# Nanobody substitutions against Immunity protein 50

The target was Immunity protein 50 from Micromonosporaceae.

Target sequence: MSGWVDLLSESHGIRAIYGEDLPALTSVDLHEFALHRDGPRATLRFDLPQFPKSPPKKWADQGFNVVQVQLTLVDVLHLAIVGWTTRAVLDINVERMGEVLSLRANNGPVDINIDARWLVLSHLSAYCRASAE

Starting nanobody (VHH), numbered sequentially like the target: QVKLEESGGGLVQAGGSLRLSCAASGSTVTLDIMGWFRQAPGKEREFVADIITDNGNTYYADSVKGRFTIYRDNYKNTVYLQMNSLKPEDTAVYYCNALNLDYFKYYWGQGTQVTVSS

A model of the two together, with the target as the first chain:
């Protein structure tokens, strides 16, 4: 289920990279949650759960195996955060409710709720992470 | 400064064909993904097609699959959109778009008009 991409204000880059295999946002390790007065905005930075099957050659040539994104909610109308910790592996769900987007990121003890008008993929990059597999 | 220049637009009858070109110039910045968007009067800009320049992978909007083909020149930062079996609903300004993945930066052309008469 990858409906979050449909809610992005601009999805060209991620759709080009992943094609029809758009990643779901389940069990993602949220590295950073940032609040900015301008907007106001909230940004979530995390690794996508899958690397693309047919990545750009420049990524493959460098041995990259992780794609990281920053999702920014713009024009934040409501924000609630419970249970922030040093490791936040969360399921992220986004849905449209009229003219408002509602993002929920949770895993029981951590519960992040954000209502905003727009969802922006504000950054996308790749890197190499040593596997613990 | 990266500059994207579209060409090849024009007036064509329904069922006809056009080929759009987008030439990139003005910098050595890598354009990792190039593609096309279009905007009809009174409508939001919508995705048409793209290509990852270093591996050739393409993606198409459902509304154009089987009718449009995106491809690039082997030695130039030039991308083409071959549009076949054109319909009046394809009438729009077509914009070239490019994405640099090192900076995550988009570049846009000025657009070229495509008009499909019935």

All structures and outcomes here are computed predictions, and none has been checked by experiment.

## CDR2 at the target's Ser54 loop

Trial 1 made the CDR2 substitution N55F, which was expected to reduce affinity greatly relative to the starting design. The binder's Asn55 had hydrogen-bonded to the backbone of target Ser54 and Pro55. Phenylalanine lay against target Pro55, Pro56 and Lys57, but its ring cannot form such bonds. Nearby, binder Asp54 and Asn57 also lost hydrogen bonds to the target backbone, suggesting that nonpolar contact was a poor exchange for this polar network. The starting design remained the reference, the best design so far and the basis for the next trial.

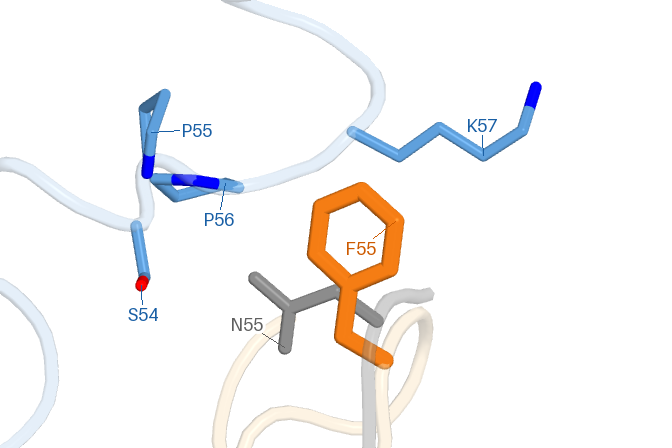
N55F, with the old side chain in gray, the new one in orange and target Ser54, Pro55, Pro56 and Lys57 in blue. Only one of the repeated predictions is pictured each time, with dashes for its possible hydrogen bonds; the discussion ignores those that don't recur across predictions.

## CDR3 at the target's helix and strand

In trial 2, Y106D in CDR3 was expected to enhance affinity. The binder's tyrosine had rested against target Glu10 and His12, whereas aspartate formed a hydrogen bond to His12. A carboxylate is a good acceptor for a histidine NH, and this directed bond may have outweighed both the ring's contacts and the packing that binder Asn97 lost against His12. The design with Asp106 became the reference.

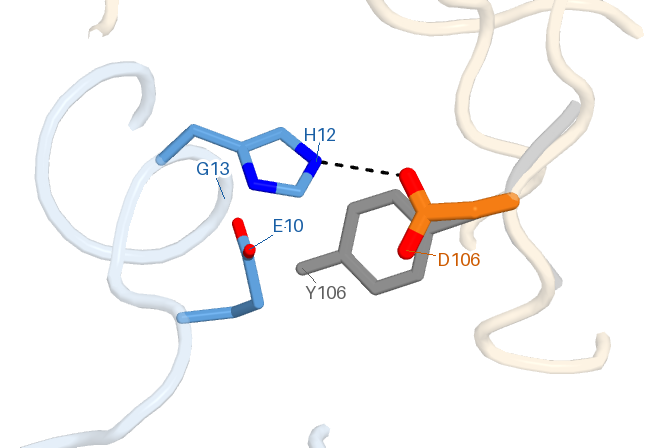
Y106D beside target Glu10, His12 and Gly13.

Trial 3 introduced F104E, also in CDR3, and the result was far inferior by the score. Binder Phe104 had covered the target strand from Leu121 through Leu124. Glutamate hydrogen-bonded to His123 and the Leu124 backbone but packed only against His123, and binder Asp106 lost its bond to target His12. The strand appeared to favor a broad nonpolar ring over new polar bonds, so Phe104 stayed.

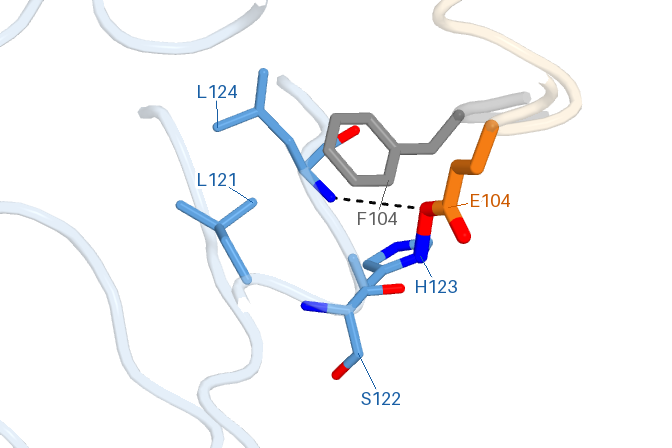
F104E against the target strand from Leu121 to Leu124.

## CDR2 and CDR1 across the helix and neighboring loops

Y59W, the CDR2 substitution of trial 4, left predicted affinity about unchanged. The binder's tyrosine had touched target Arg15 and Gly19, and tryptophan kept only Arg15. The salt bridge from binder Lys65 to target Glu20 disappeared, as did the contact between binder Asp50 and target Ala16. These contacts evidently counted for little, and the reference kept Tyr59.

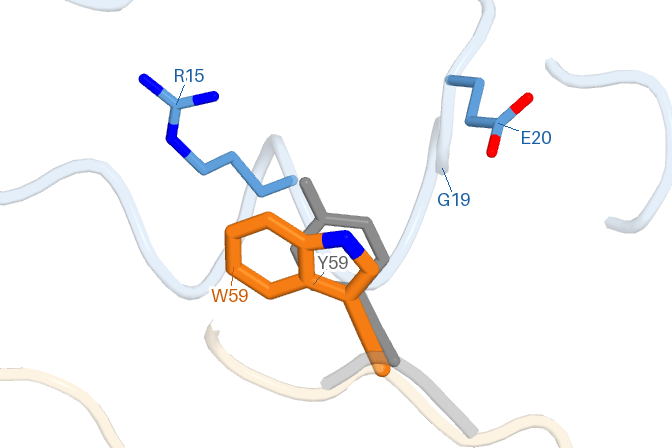
Y59W near target Arg15, Gly19 and Glu20.

With D50N in CDR2, trial 5 produced a design superior by the score. Binder Asp50 had simply sat against target Ala16. Asparagine hydrogen-bonded to the backbone of target His12, while binder Ile52 took up contact with Ala16. An amide is about the size of a carboxylate but can donate to a backbone carbonyl, and it avoids placing a charge beside a methyl group. Either could explain the gain. Asn50 joined Asp106 in the new reference.

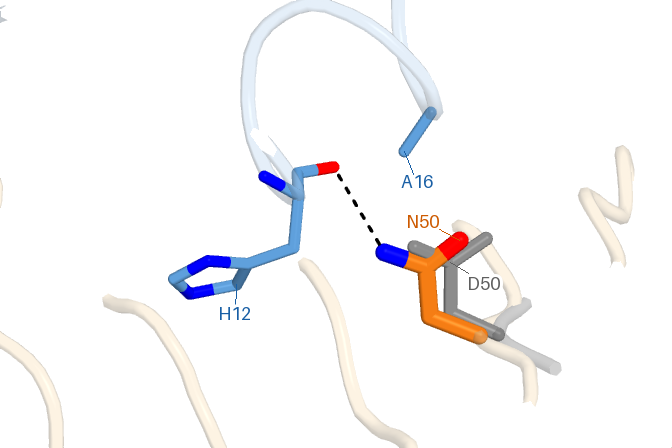
D50N beside target His12 and Ala16.

Trial 6 tested D54Y in CDR2, for which a large reduction in affinity was expected. Binder Asp54 had lain against target Pro56 and Lys57 and hydrogen-bonded to the backbone of Lys57 and Lys58. Tyrosine made neither bond and settled on target Pro55 and Pro56. The disturbance spread, with binder Asn50 losing its bond to target His12 and binder Ile33 leaving target Ile17. A bulky ring probably fitted poorly where a short carboxylate had met backbone NH groups, and the substitution was dropped.

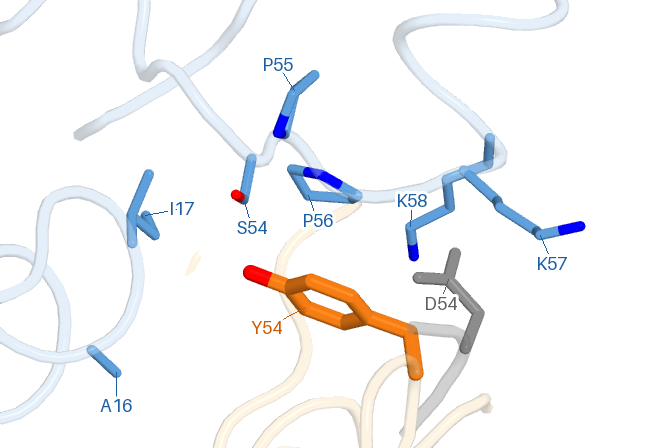
D54Y with target Ala16, Ile17 and the stretch from Ser54 to Lys58.

The CDR1 substitution I33L in trial 7 proved inferior by the score. Binder Ile33 had reached both Ala16 and Ile17 on the target helix, but leucine reached only Ala16. The two side chains are isomers that branch at different carbons, so shape was the likely cause. Ile33 was retained.

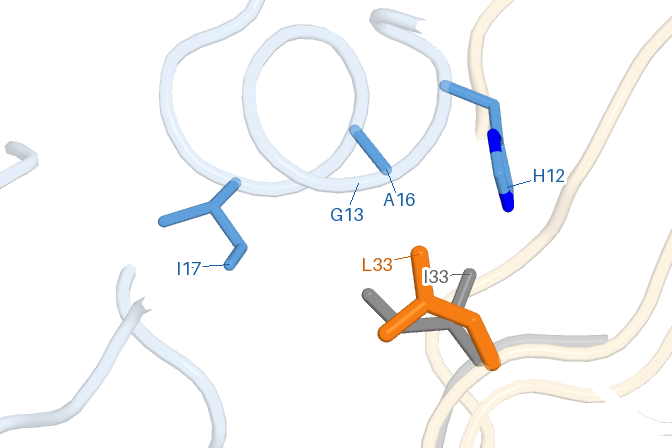
I33L facing target His12, Gly13, Ala16 and Ile17.

Trial 8 placed D54T in the binder and was expected to reduce affinity. Threonine preserved aspartate's contact and backbone hydrogen bond with target Lys57, but not the bond to Lys58 or the contact with Pro56. Binder Asn57 also lost its bond to target Ser54. A neutral hydroxyl seemed only a partial substitute for a carboxylate beside these lysines, and Asp54 stayed.

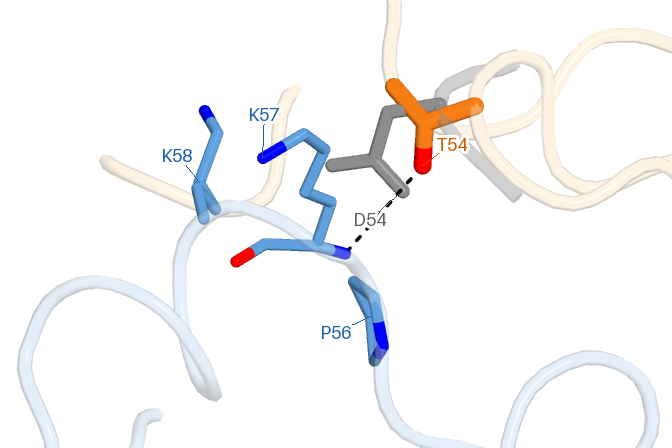
D54T next to target Pro56, Lys57 and Lys58.

N50Y, in trial 9, was far inferior to the reference by the score. The binder's tyrosine pressed against target Ala16 and gave up asparagine's hydrogen bond to the target His12 backbone. Binder Phe47 lost contact with His12, and binder Ile52 with Ala16. Aspartate had also lacked that bond, so the size of this loss may additionally reflect crowding by the ring. The reference kept Asn50.

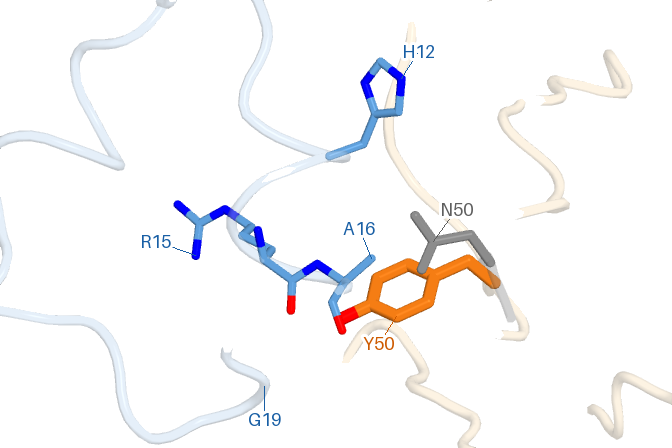
N50Y among target His12, Arg15, Ala16 and Gly19.

Reduced affinity was expected for D54P in trial 10. Proline touched target Lys57 but made none of aspartate's hydrogen bonds, and binder Asn55 and Asn57 lost theirs to target Pro55 and Ser54, respectively. Proline has no polar side chain and restricts the backbone, which may have unsettled CDR2. Like tyrosine and threonine, it removed both the negative charge and the bond to the target Lys58 backbone. It was not carried forward.

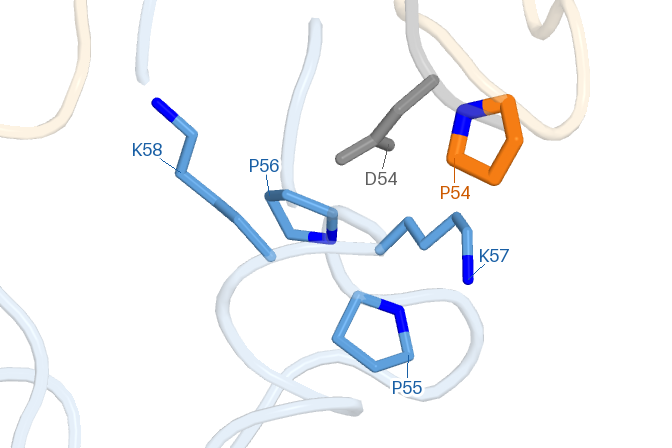
D54P alongside target Pro55, Pro56, Lys57 and Lys58.

Trial 11 repeated N55F, now in the presence of binder Asn50 and Asp106, and was inferior by the score. The ring touched only target Ser54, and binder Asp54 lost contact with target Pro56. The penalty was smaller than in trial 1, but in both settings asparagine's bonds to the target Ser54 and Pro55 backbone vanished, pointing to a shared cause. Asn55 remained.

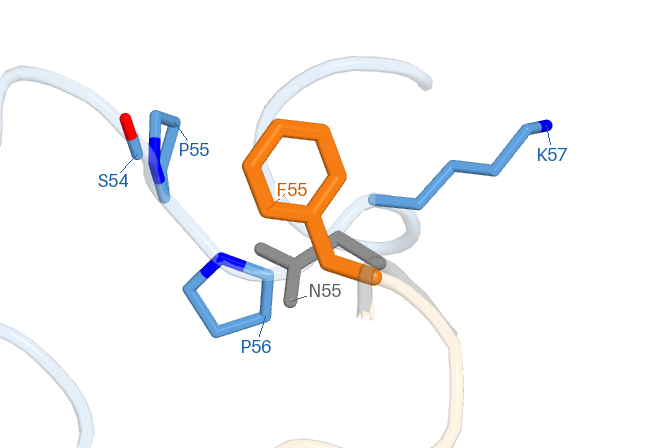
N55F beside the target stretch from Ser54 to Lys57.

## Around the target's Arg15 and Lys58

In trial 12, Y59R was roughly level with the reference by the score. In this reference, binder Tyr59 hydrogen-bonded to target Arg15 and touched both Arg15 and Gly19. Arginine kept only the packing against Arg15, bringing like charges together, and binder Lys65 lost its salt bridge to target Glu20. The contacts did not explain why this cost so little. Tyr59 was kept.

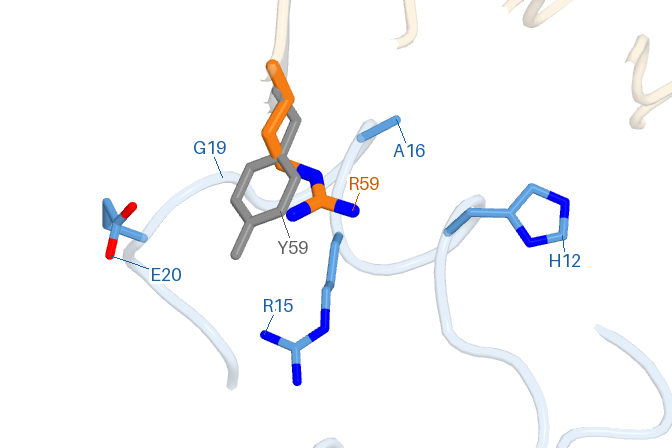
Y59R near target His12, Arg15, Ala16, Gly19 and Glu20.

Trial 13 brought T30D into CDR1, with no appreciable change in expected affinity. Binder Thr30 had only grazed target Lys58, whereas aspartate formed a salt bridge with it. Meanwhile, the bridge between binder Arg45 and target Glu10 was lost. The changes may have canceled, or Lys58, already paired with binder Asp32 and Asp102, may have had little to gain from another acid. The reference was unchanged.

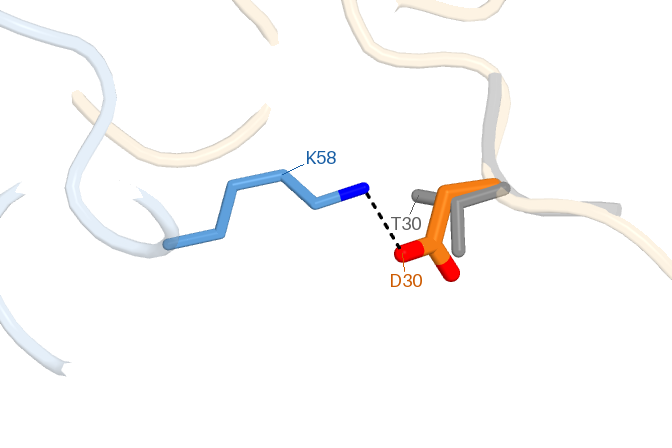
T30D beside target Lys58.

## CDR3 near the target's His12 and His123

For N97L in trial 14, affinity was expected to fall sharply. Binder Asn97 had made only marginal contact with target His12, and leucine packed against it more fully. However, binder Phe47 lost contact with His12, binder Asn50 lost its backbone bond there, and binder Asp62 came close to the similarly charged target Glu20. Leucine may have shifted the helix away from its other partners, so one closer contact came at the expense of the surrounding fit. Asn97 stayed.

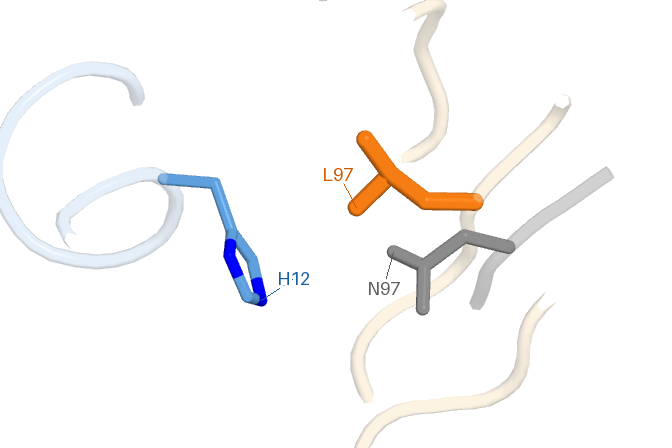
N97L next to target His12.

Trial 15, F104H, gave a design inferior by the score. Histidine touched target Ser122 and His123 and hydrogen-bonded to the Leu121 backbone, but lacked phenylalanine's packing against Leu121 and Leu124. As with glutamate, polar bonding apparently failed to replace coverage of the leucines, although keeping a ring may have softened the loss. The binder retained Phe104.

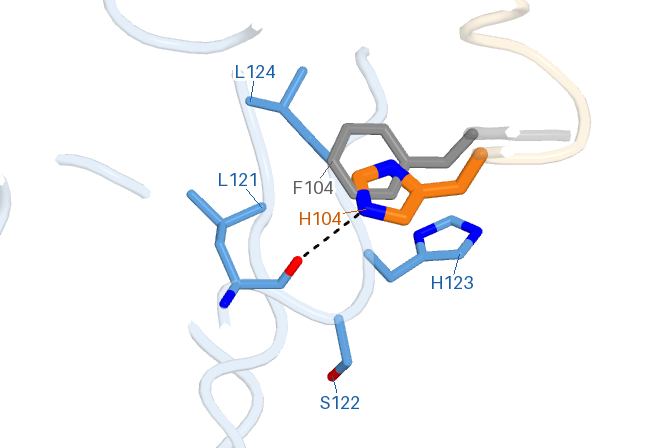
F104H against target Leu121, Ser122, His123 and Leu124.

Expected affinity was essentially the same after Y103L in trial 16. Both tyrosine and leucine at this binder position only brushed target His123, and the sole loss was the packing of binder Asp32 against target Lys58. Unlike its neighbor Phe104, this residue seemed to contribute little to the interface. The reference kept Tyr103.

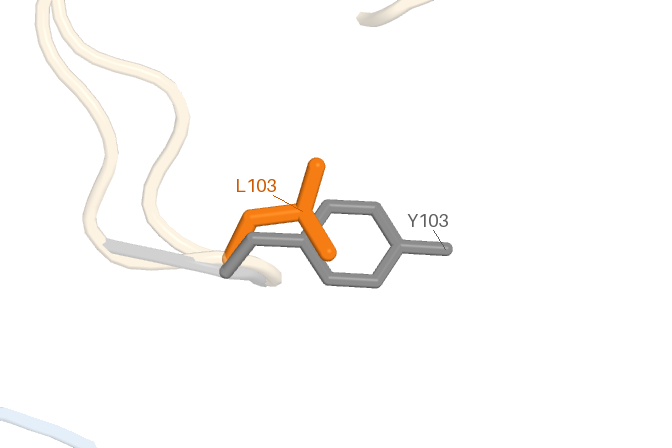
Y103L, with no target residue close enough to be drawn.

## CDR2 along the helix

Trial 17 revisited Y59W, now with binder Asn50 present, and was comparable to the reference by the score. Tryptophan spread over target Arg15, Gly19 and Glu20 but lacked tyrosine's hydrogen bond to Arg15, and binder Lys65 again lost its bridge to Glu20. Tyrosine, tryptophan and arginine all packed against Arg15, which may have been all this position needed. Tyr59 stayed.

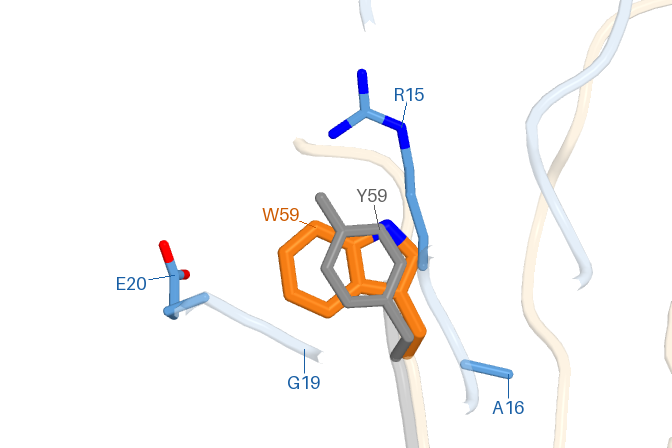
Y59W over target Arg15, Ala16, Gly19 and Glu20.

I52G, in trial 18, was expected to reduce affinity substantially. Binder Ile52 had spanned target Ala16 and Pro56, linking the helix to the loop, and glycine made no lasting contact. Binder Ile33 also parted from target Ile17, and binder Tyr59 from target Gly19. Removing the side chain probably left a gap and loosened CDR2, so Ile52 was retained.

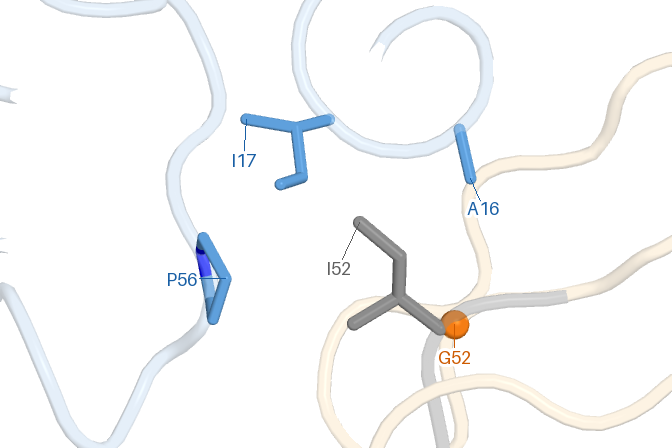
I52G facing target Ala16, Ile17 and Pro56.

## The complex and the target's preferences

The best design overall came from trial 5 and carried D50N and Y106D. It was far superior to the starting design by the score, and its interface was predicted with confidence.

Final nanobody sequence: QVKLEESGGGLVQAGGSLRLSCAASGSTVTLDIMGWFRQAPGKEREFVANIITDNGNTYYADSVKGRFTIYRDNYKNTVYLQMNSLKPEDTAVYYCNALNLDYFKDYWGQGTQVTVSS

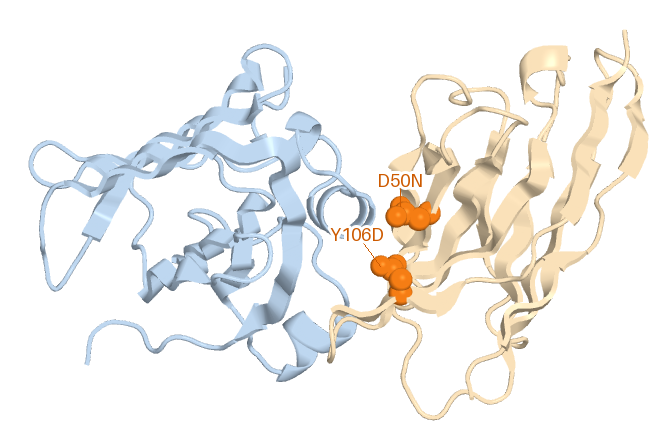
The final complex, with the target in pale blue, the binder in pale orange and the side chains changed from the start as orange spheres.

Around target His12, the predictions favored compact polar side chains on the binder: Asn50 bonding to the backbone, Asp106 bonding to the histidine, and Asn97 rather than leucine. Along the target stretch from Ser54 to Lys58, they favored binder Asp54 and Asn55, whose short side chains hydrogen-bonded to the backbone. Binder Asp32 and Asp102 paired with target Lys58, but neither was varied.

Nonpolar side chains were favored at binder Ile33 against target Ala16 and Ile17, Ile52 between target Ala16 and Pro56, and Phe104 across target Leu121 to Leu124. Binder positions 30, 59 and 103 tolerated the substitutions tried but gained nothing from them. The predictions argued against aromatic rings at binder positions 50, 54 and 55, polar replacements for Phe104, and changes to the shape or bulk of Ile33 and Ile52.